# Substitutions in a nanobody against a bacterial DUF1801 domain-containing protein

Target sequence: MELTEYLANIPKSRKSRFESIRKRIKILYLKAKESMRYKMPTYEFAEGWVALANQKSYISLYTCSFAHIAEFKDKHGTIKTGRGCINFRDRDEIPLTDLDSVIQSAMEFRH

Starting nanobody, numbered sequentially along the chain: EVQLVESGGGLVQAGGSLRLSCVASGIDDDDDQLAWYRQPPGNERDWVATIHEDIKGYADSVKGRFTVSRDNAKNTLYLQMNSLEPEDTATYYCWDLDNRIWGQGTLVTVSS

Co-folded model of the target and the binder:
């Protein structure tokens, strides 16, 4: 699935929320490459990356490790997380400014 | 070695204007993405504005009031701040994304 088709298939109820996160990533990292590398919108800058997915039950922001997410989870304990992802349920308020540090940590990560 | 030095901070009344400067040295080309951040007293650093070439971006809290610009001949990043509010009180930092270098900061205090 190409990027344009993926974005067009996002449910109307989620489009504004999905786009708010996508636009934040793109403005913070104007030089990032946007692709469908992991079968979802993926943003790469040098060796770092994030990916943004429309899942069945939530919008997921993926990173490569929990280290990028730990401070966000401590501050927003009611928002669900996995080992390297934040899962925004439809009822969650997205604290967009607080995502900046997550995005920065992941995009500027060097192996 | 890259160094960033901010200036232009000070005390200003609400509704006033200031122009911040960030002079960069040691940068070999003009392709870097540069940004302004600010740290309000007792808070974390927040993104304010970014620029790469002629593409600019702003945090919602400053959009329409602040303008970022770059003078490549002078290796200087600017932040024009208009219609200042007390909530804009912070230490302002410039950031070179590509080199991962912060400036030392310049304090802006907006009085009511």
């Amino acid at each position: 699935m190409e990027l344009t088709e993926y974005l067009a298939n996002i449910p109307k109820s989620r489009k504004s929320r999905f786009e708010s996160i996508r636009k934040r990533i793109k403005i913070l990292y104007l030089k990032a490459k946007e692709s469908m590398r992991y079968k979802m919108p993926t943003y790469e800058f040098a060796e770092g990356w994030v990916a943004l997915a429309n899942q069945k039950s939530y919008i997921s922001l993926y990173t490569c490790s929990f280290a990028h997410i730990a401070e966000f989870k401590d501050k927003h304990g009611t928002i669900k997380t996995g080992r390297g992802c934040i899962n925004f349920r439809d009822r969650d308020e997205i604290p967009l400014t607080d995502l900046d540090s997550v995005i920065q940590s992941a995009m500027e990560f060097r192996h | 070695e890259v160094q960033l030095v901010e200036s232009g901070g000070g005390l200003v009344q609400a509704g006033g204007s200031l122009r911040l400067s960030c002079v960069a040295s040691g940068i070999d080309d003009d392709d870097d993405q540069l940004a302004w951040y600010r740290q309000p007293p007792g808070n974390e650093r927040d993104w304010v504005a970014t620029i790469h070439e002629d593409i600019k971006g702003y945090a919602d809290s400053v959009k329409g009031r602040f303008t970022v610009s770059r003078d490549n001949a002078k290796n200087t990043l600017y932040l024009q701040m208009n219609s200042l509010e007390p909530e804009d009180t912070a230490t302002y930092y410039c950031w070179d994304l590509d080199n991962r270098i912060w400036g030392q900061g310049t304090l802006v205090t907006v009085s009511s």

All structures and effects described here come from a prediction model, not from measurement, and real binding may differ.

## D31→Y and H52→Y

What happens when tyrosine replaces both D31 in the binder's CDR1 and H52 in its CDR2?

Prediction: Computed binding goes down sharply. Originally, D31 forms a salt bridge and a backbone hydrogen bond with target K31, while H52 rests against target L30 and K31. The model cannot place the mutant reliably. Losing the charge pair is a plausible cause, although this mutant does not separate the two substitutions.

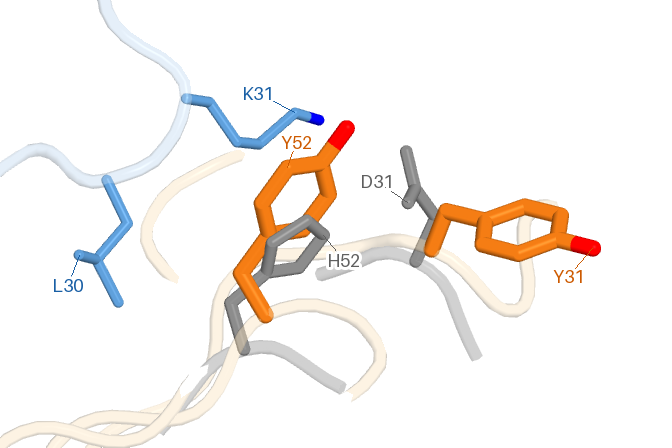
D31→Y and H52→Y near target L30 and K31, with old side chains in gray, new ones in orange and target residues in blue. Here and below, any dashes link polar atoms that lie close in one sampled model; a bond that most other predictions lack is treated as absent in the text.

## T50→D

How does the binder fare with aspartate at CDR2 position 50?

Prediction: It is far less likely to bind than the starting design, by the model. T50 lies against target L30, and no dependable arrangement emerges with aspartate. Burying a charge beside leucine probably costs too much.

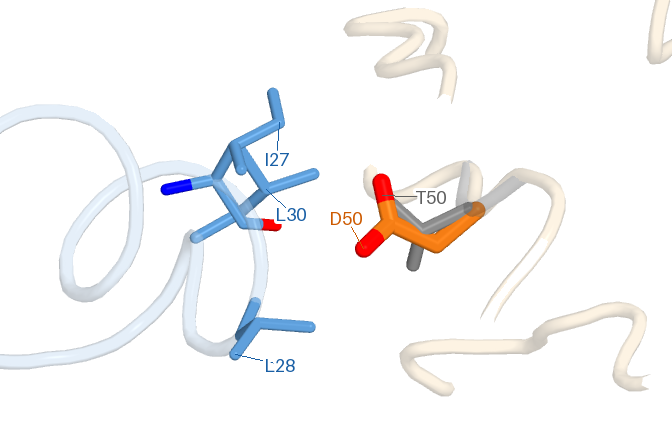
T50→D overlaid on the earlier design's pose, with target I27, L28 and L30.

## R100→F

What does phenylalanine do in place of the binder's CDR3 residue R100?

Prediction: It is expected to reduce affinity greatly. R100 donates a hydrogen bond to the backbone of target E108 and lies against target R110 despite their like charges. Phenylalanine removes the repulsion but cannot make that bond, which may matter more. The mutant's own contacts are uncertain.

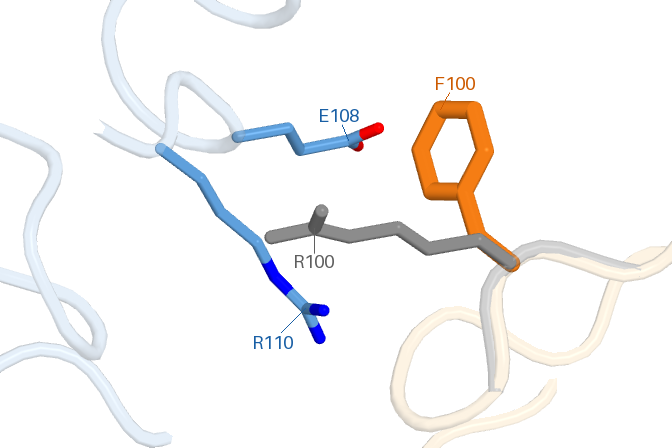
R100→F overlaid on the earlier design's pose, with target E108 and R110.

## D29→S and G57→A

What follows from serine at binder position 29 in CDR1 together with alanine at 57 in CDR2?

Prediction: Predicted binding is strongly reduced. D29 has no lasting target contact and G57 only grazes target I27, yet the mutant has no reliable placement. The contacts do not explain so large a loss.

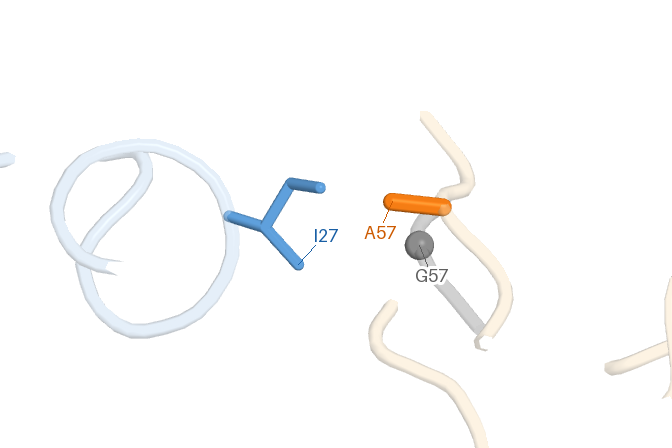
G57→A beside target I27.

## D31→S and R100→N

How do neutral, polar side chains perform at binder positions 31 in CDR1 and 100 in CDR3?

Prediction: The model rates this mutant much less likely to bind. Serine cannot keep the salt bridge to target K31, and asparagine may be too short to reach the backbone of target E108. Either could explain why no clear complex emerges.

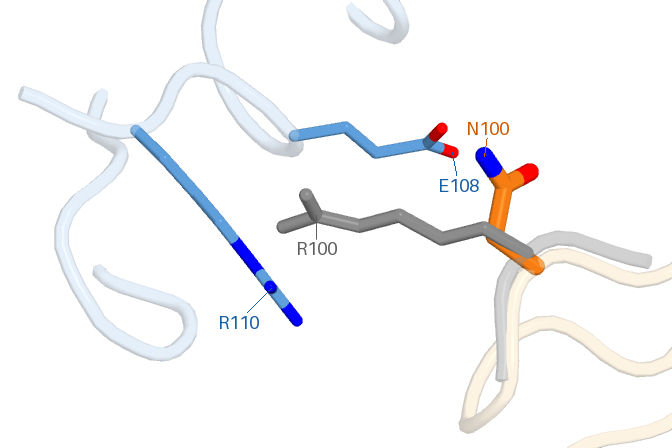
R100→N overlaid on the earlier design's pose, with target E108 and R110.

## D32→N

Does it matter if the binder's CDR1 residue D32 becomes asparagine?

Prediction: Predicted binding is essentially unchanged, so the starting design remains the running best. D32 has no steady partner, and the similarly sized asparagine only brushes target K31. The charge here appears dispensable.

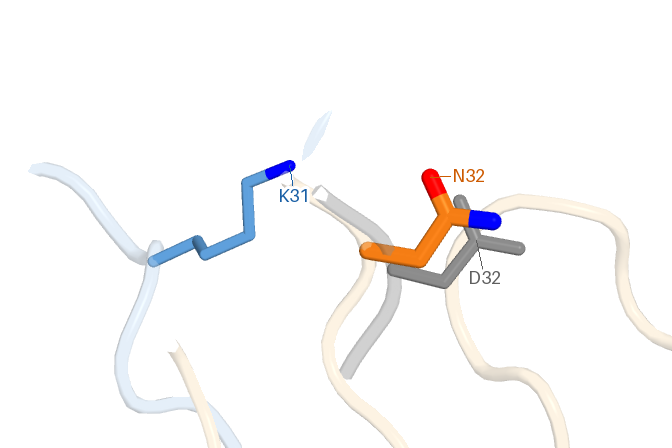
D32→N beside target K31.

## E53→K and N99→R

What is the effect of positive charges at binder positions 53 in CDR2 and 99 in CDR3?

Prediction: Computed binding goes up, and this mutant becomes the running best. Neither position holds a steady target contact before or after, and binder L97 even loses its contact with target F45. The contacts therefore leave the gain unexplained, and neither substitution can be credited alone.

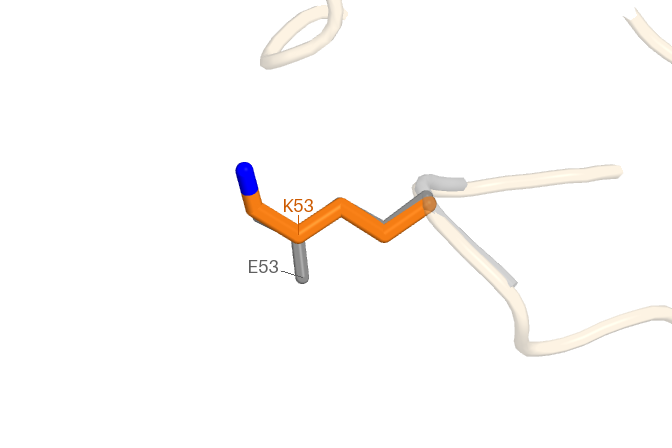
E53→K, with no target residue close enough to draw.

## G57→Y

With K53 and R99 carried forward, what does tyrosine do at the binder's CDR2 position 57?

Prediction: Expected affinity falls far below that of the running best. Glycine only just reaches target I27, and the tyrosine mutant has no trustworthy placement. The ring may lack room, or the backbone may need glycine's flexibility.

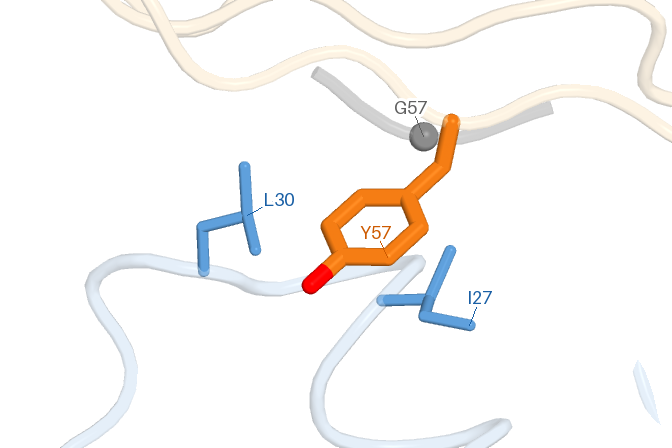
G57→Y with target I27 and L30.

## G57→R

How does arginine fare at the same binder position?

Prediction: By the model, binding becomes much less likely. Glycine's light touch on target I27 gives way to an uncertain complex. Arginine is flexible and charged, so the difficulty seems to extend beyond rigid aromatic rings.

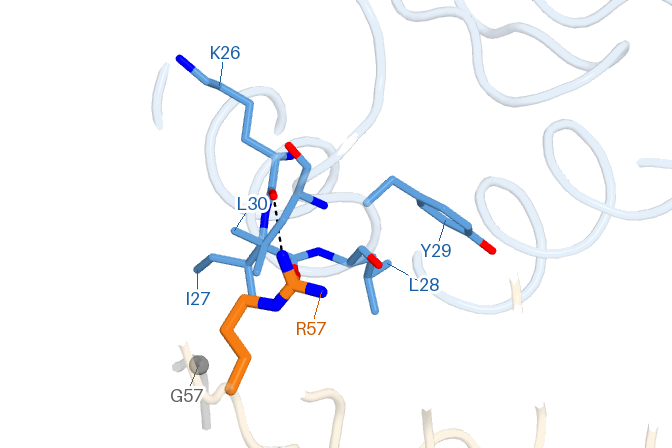
G57→R with target K26, I27, L28, Y29 and L30.

## G57→L

And what about leucine in place of binder G57?

Prediction: Computed binding drops steeply. Leucine could in principle pair with the nonpolar target I27, but the model finds no convincing fit. Aromatic, charged and aliphatic replacements all lose, suggesting that glycine's small size or backbone freedom is what counts. The earlier double mutant containing alanine is consistent with this.

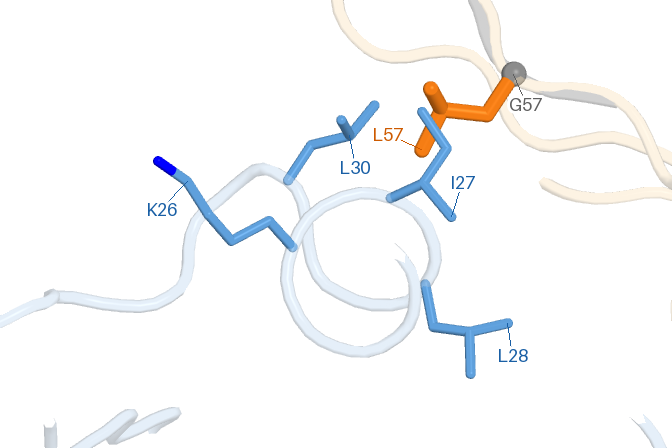
G57→L overlaid on the earlier design's pose, with target K26, I27, L28 and L30.

## H52→R and L97→P

What results from arginine at binder position 52 in CDR2 and proline at 97 in CDR3?

Prediction: The pair is expected to reduce affinity severely. In the running best, H52 meets target L30 and K31, and L97 meets target Y29; the mutant's contacts are unresolved. Arginine might repel target K31, and proline might distort CDR3, but their effects cannot be separated.

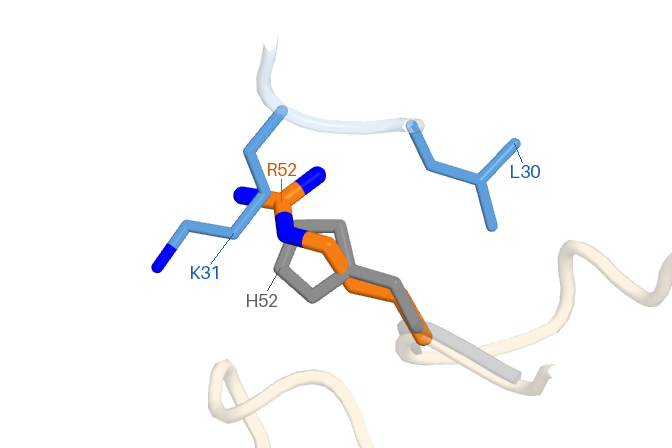
H52→R overlaid on the earlier design's pose, with target L30 and K31.

## D32→V and D98→Y

How does the binder respond to valine at 32 in CDR1 and tyrosine at 98 in CDR3?

Prediction: Predicted binding is greatly reduced. Binder D98 lies against target K31 and forms a salt bridge with it, while D32 merely skims that lysine. The mutant cannot be positioned with confidence. Losing the bridge is a likely cause, though valine may contribute.

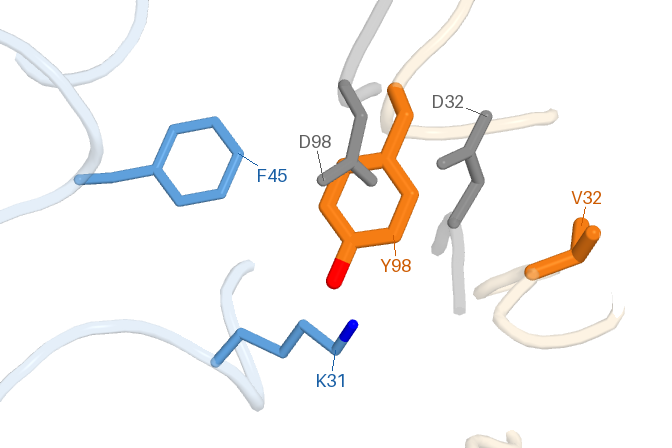
D32→V and D98→Y with target K31 and F45.

## D32→W

What does tryptophan alone do at the binder's CDR1 position 32?

Prediction: It makes binding far less likely, by the model. D32 has only a glancing contact with target K31, and no clear complex forms with tryptophan. Since asparagine is tolerated in the starting design, bulk or lost polarity is a likelier cause than lost charge.

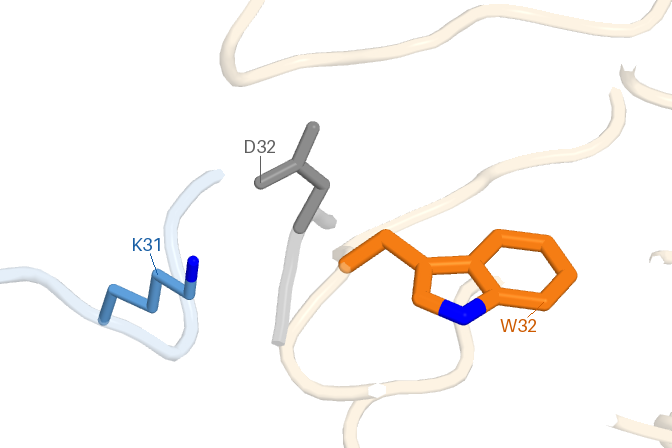
D32→W beside target K31.

## H52→Y

What happens when the binder's CDR2 residue H52 becomes tyrosine, this time with D31 retained?

Prediction: Predicted binding is improved, and Y52 joins K53 and R99 in the running best. Like histidine, tyrosine lies against target L30 and K31, and its larger ring may cover their nonpolar carbons better. This points to D31→Y as the liability in the first mutant, although that mutant also lacks K53 and R99.

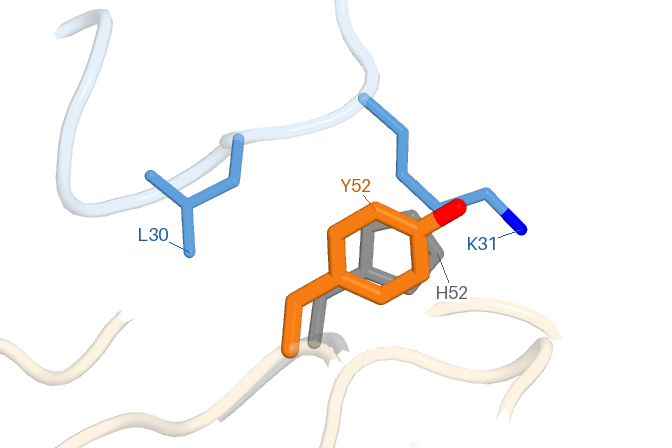
H52→Y with target L30 and K31.

## L97→V

How does valine compare with leucine at the binder's CDR3 position 97?

Prediction: Valine is expected to enhance affinity and is carried into the running best. L97 touches target Y29, whereas V97 keeps that contact and regains target F45. The shorter side chain, branched nearer the backbone, probably fits these aromatic rings more neatly.

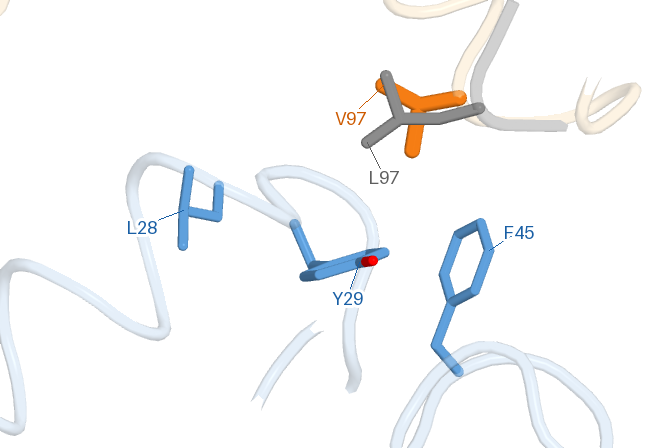
L97→V with target L28, Y29 and F45.

## I55→Q and D98→N

What do amide side chains do at binder positions 55 in CDR2 and 98 in CDR3?

Prediction: Computed binding goes down a long way. Q55 still rests on target L30, as isoleucine does, but N98 loses the salt bridge and only grazes target K31 and F45. The missing charge pair is the most visible explanation, though a polar glutamine beside leucine may also carry a cost.

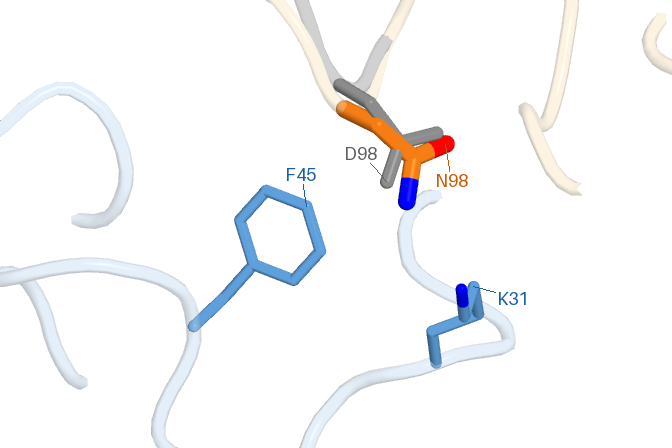
D98→N with target K31 and F45.

## The final design and what the target wants

The best design overall carries H52→Y, E53→K, L97→V and N99→R. By the model, it is far more likely to bind than the starting nanobody, and its interface is predicted with moderate confidence.

Final sequence: EVQLVESGGGLVQAGGSLRLSCVASGIDDDDDQLAWYRQPPGNERDWVATIYKDIKGYADSVKGRFTVSRDNAKNTLYLQMNSLEPEDTATYYCWDVDRRIWGQGTLVTVSS

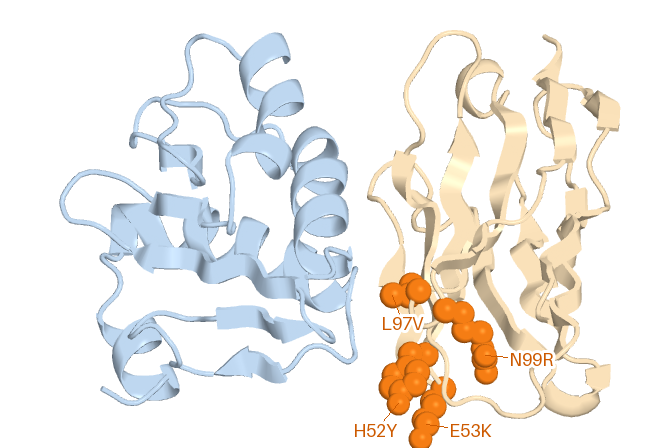
The final complex, with the target in pale blue, the binder in pale orange and side chains that differ from the start as orange spheres.

The predictions favor a binder that surrounds the target loop from L28 to K31. Aspartates at binder positions 31 and 98 pair with target K31, and binder Q33 hydrogen-bonds to the backbone of target I27, L28 and L30. Nearby, they favor uncharged packing surfaces: binder Y52 and I55 on target L30, binder T50 on target I27, and framework W47 on target R24, I27 and L28. The roles of Q33 and W47 are inferred from contacts alone.

In CDR3, the model prefers a compact V97 against target Y29 and F45, and an arginine at 100 that reaches the backbone of target E108. It also favors binder K53 and R99 as a pair, for reasons the contacts do not reveal.

The predictions argue against replacing binder G57, placing an acid at 50, or putting a bulky aromatic at 32 or 100. They also argue for keeping both salt bridges to target K31: every mutant that removes one has much lower computed binding, although each carries a second substitution.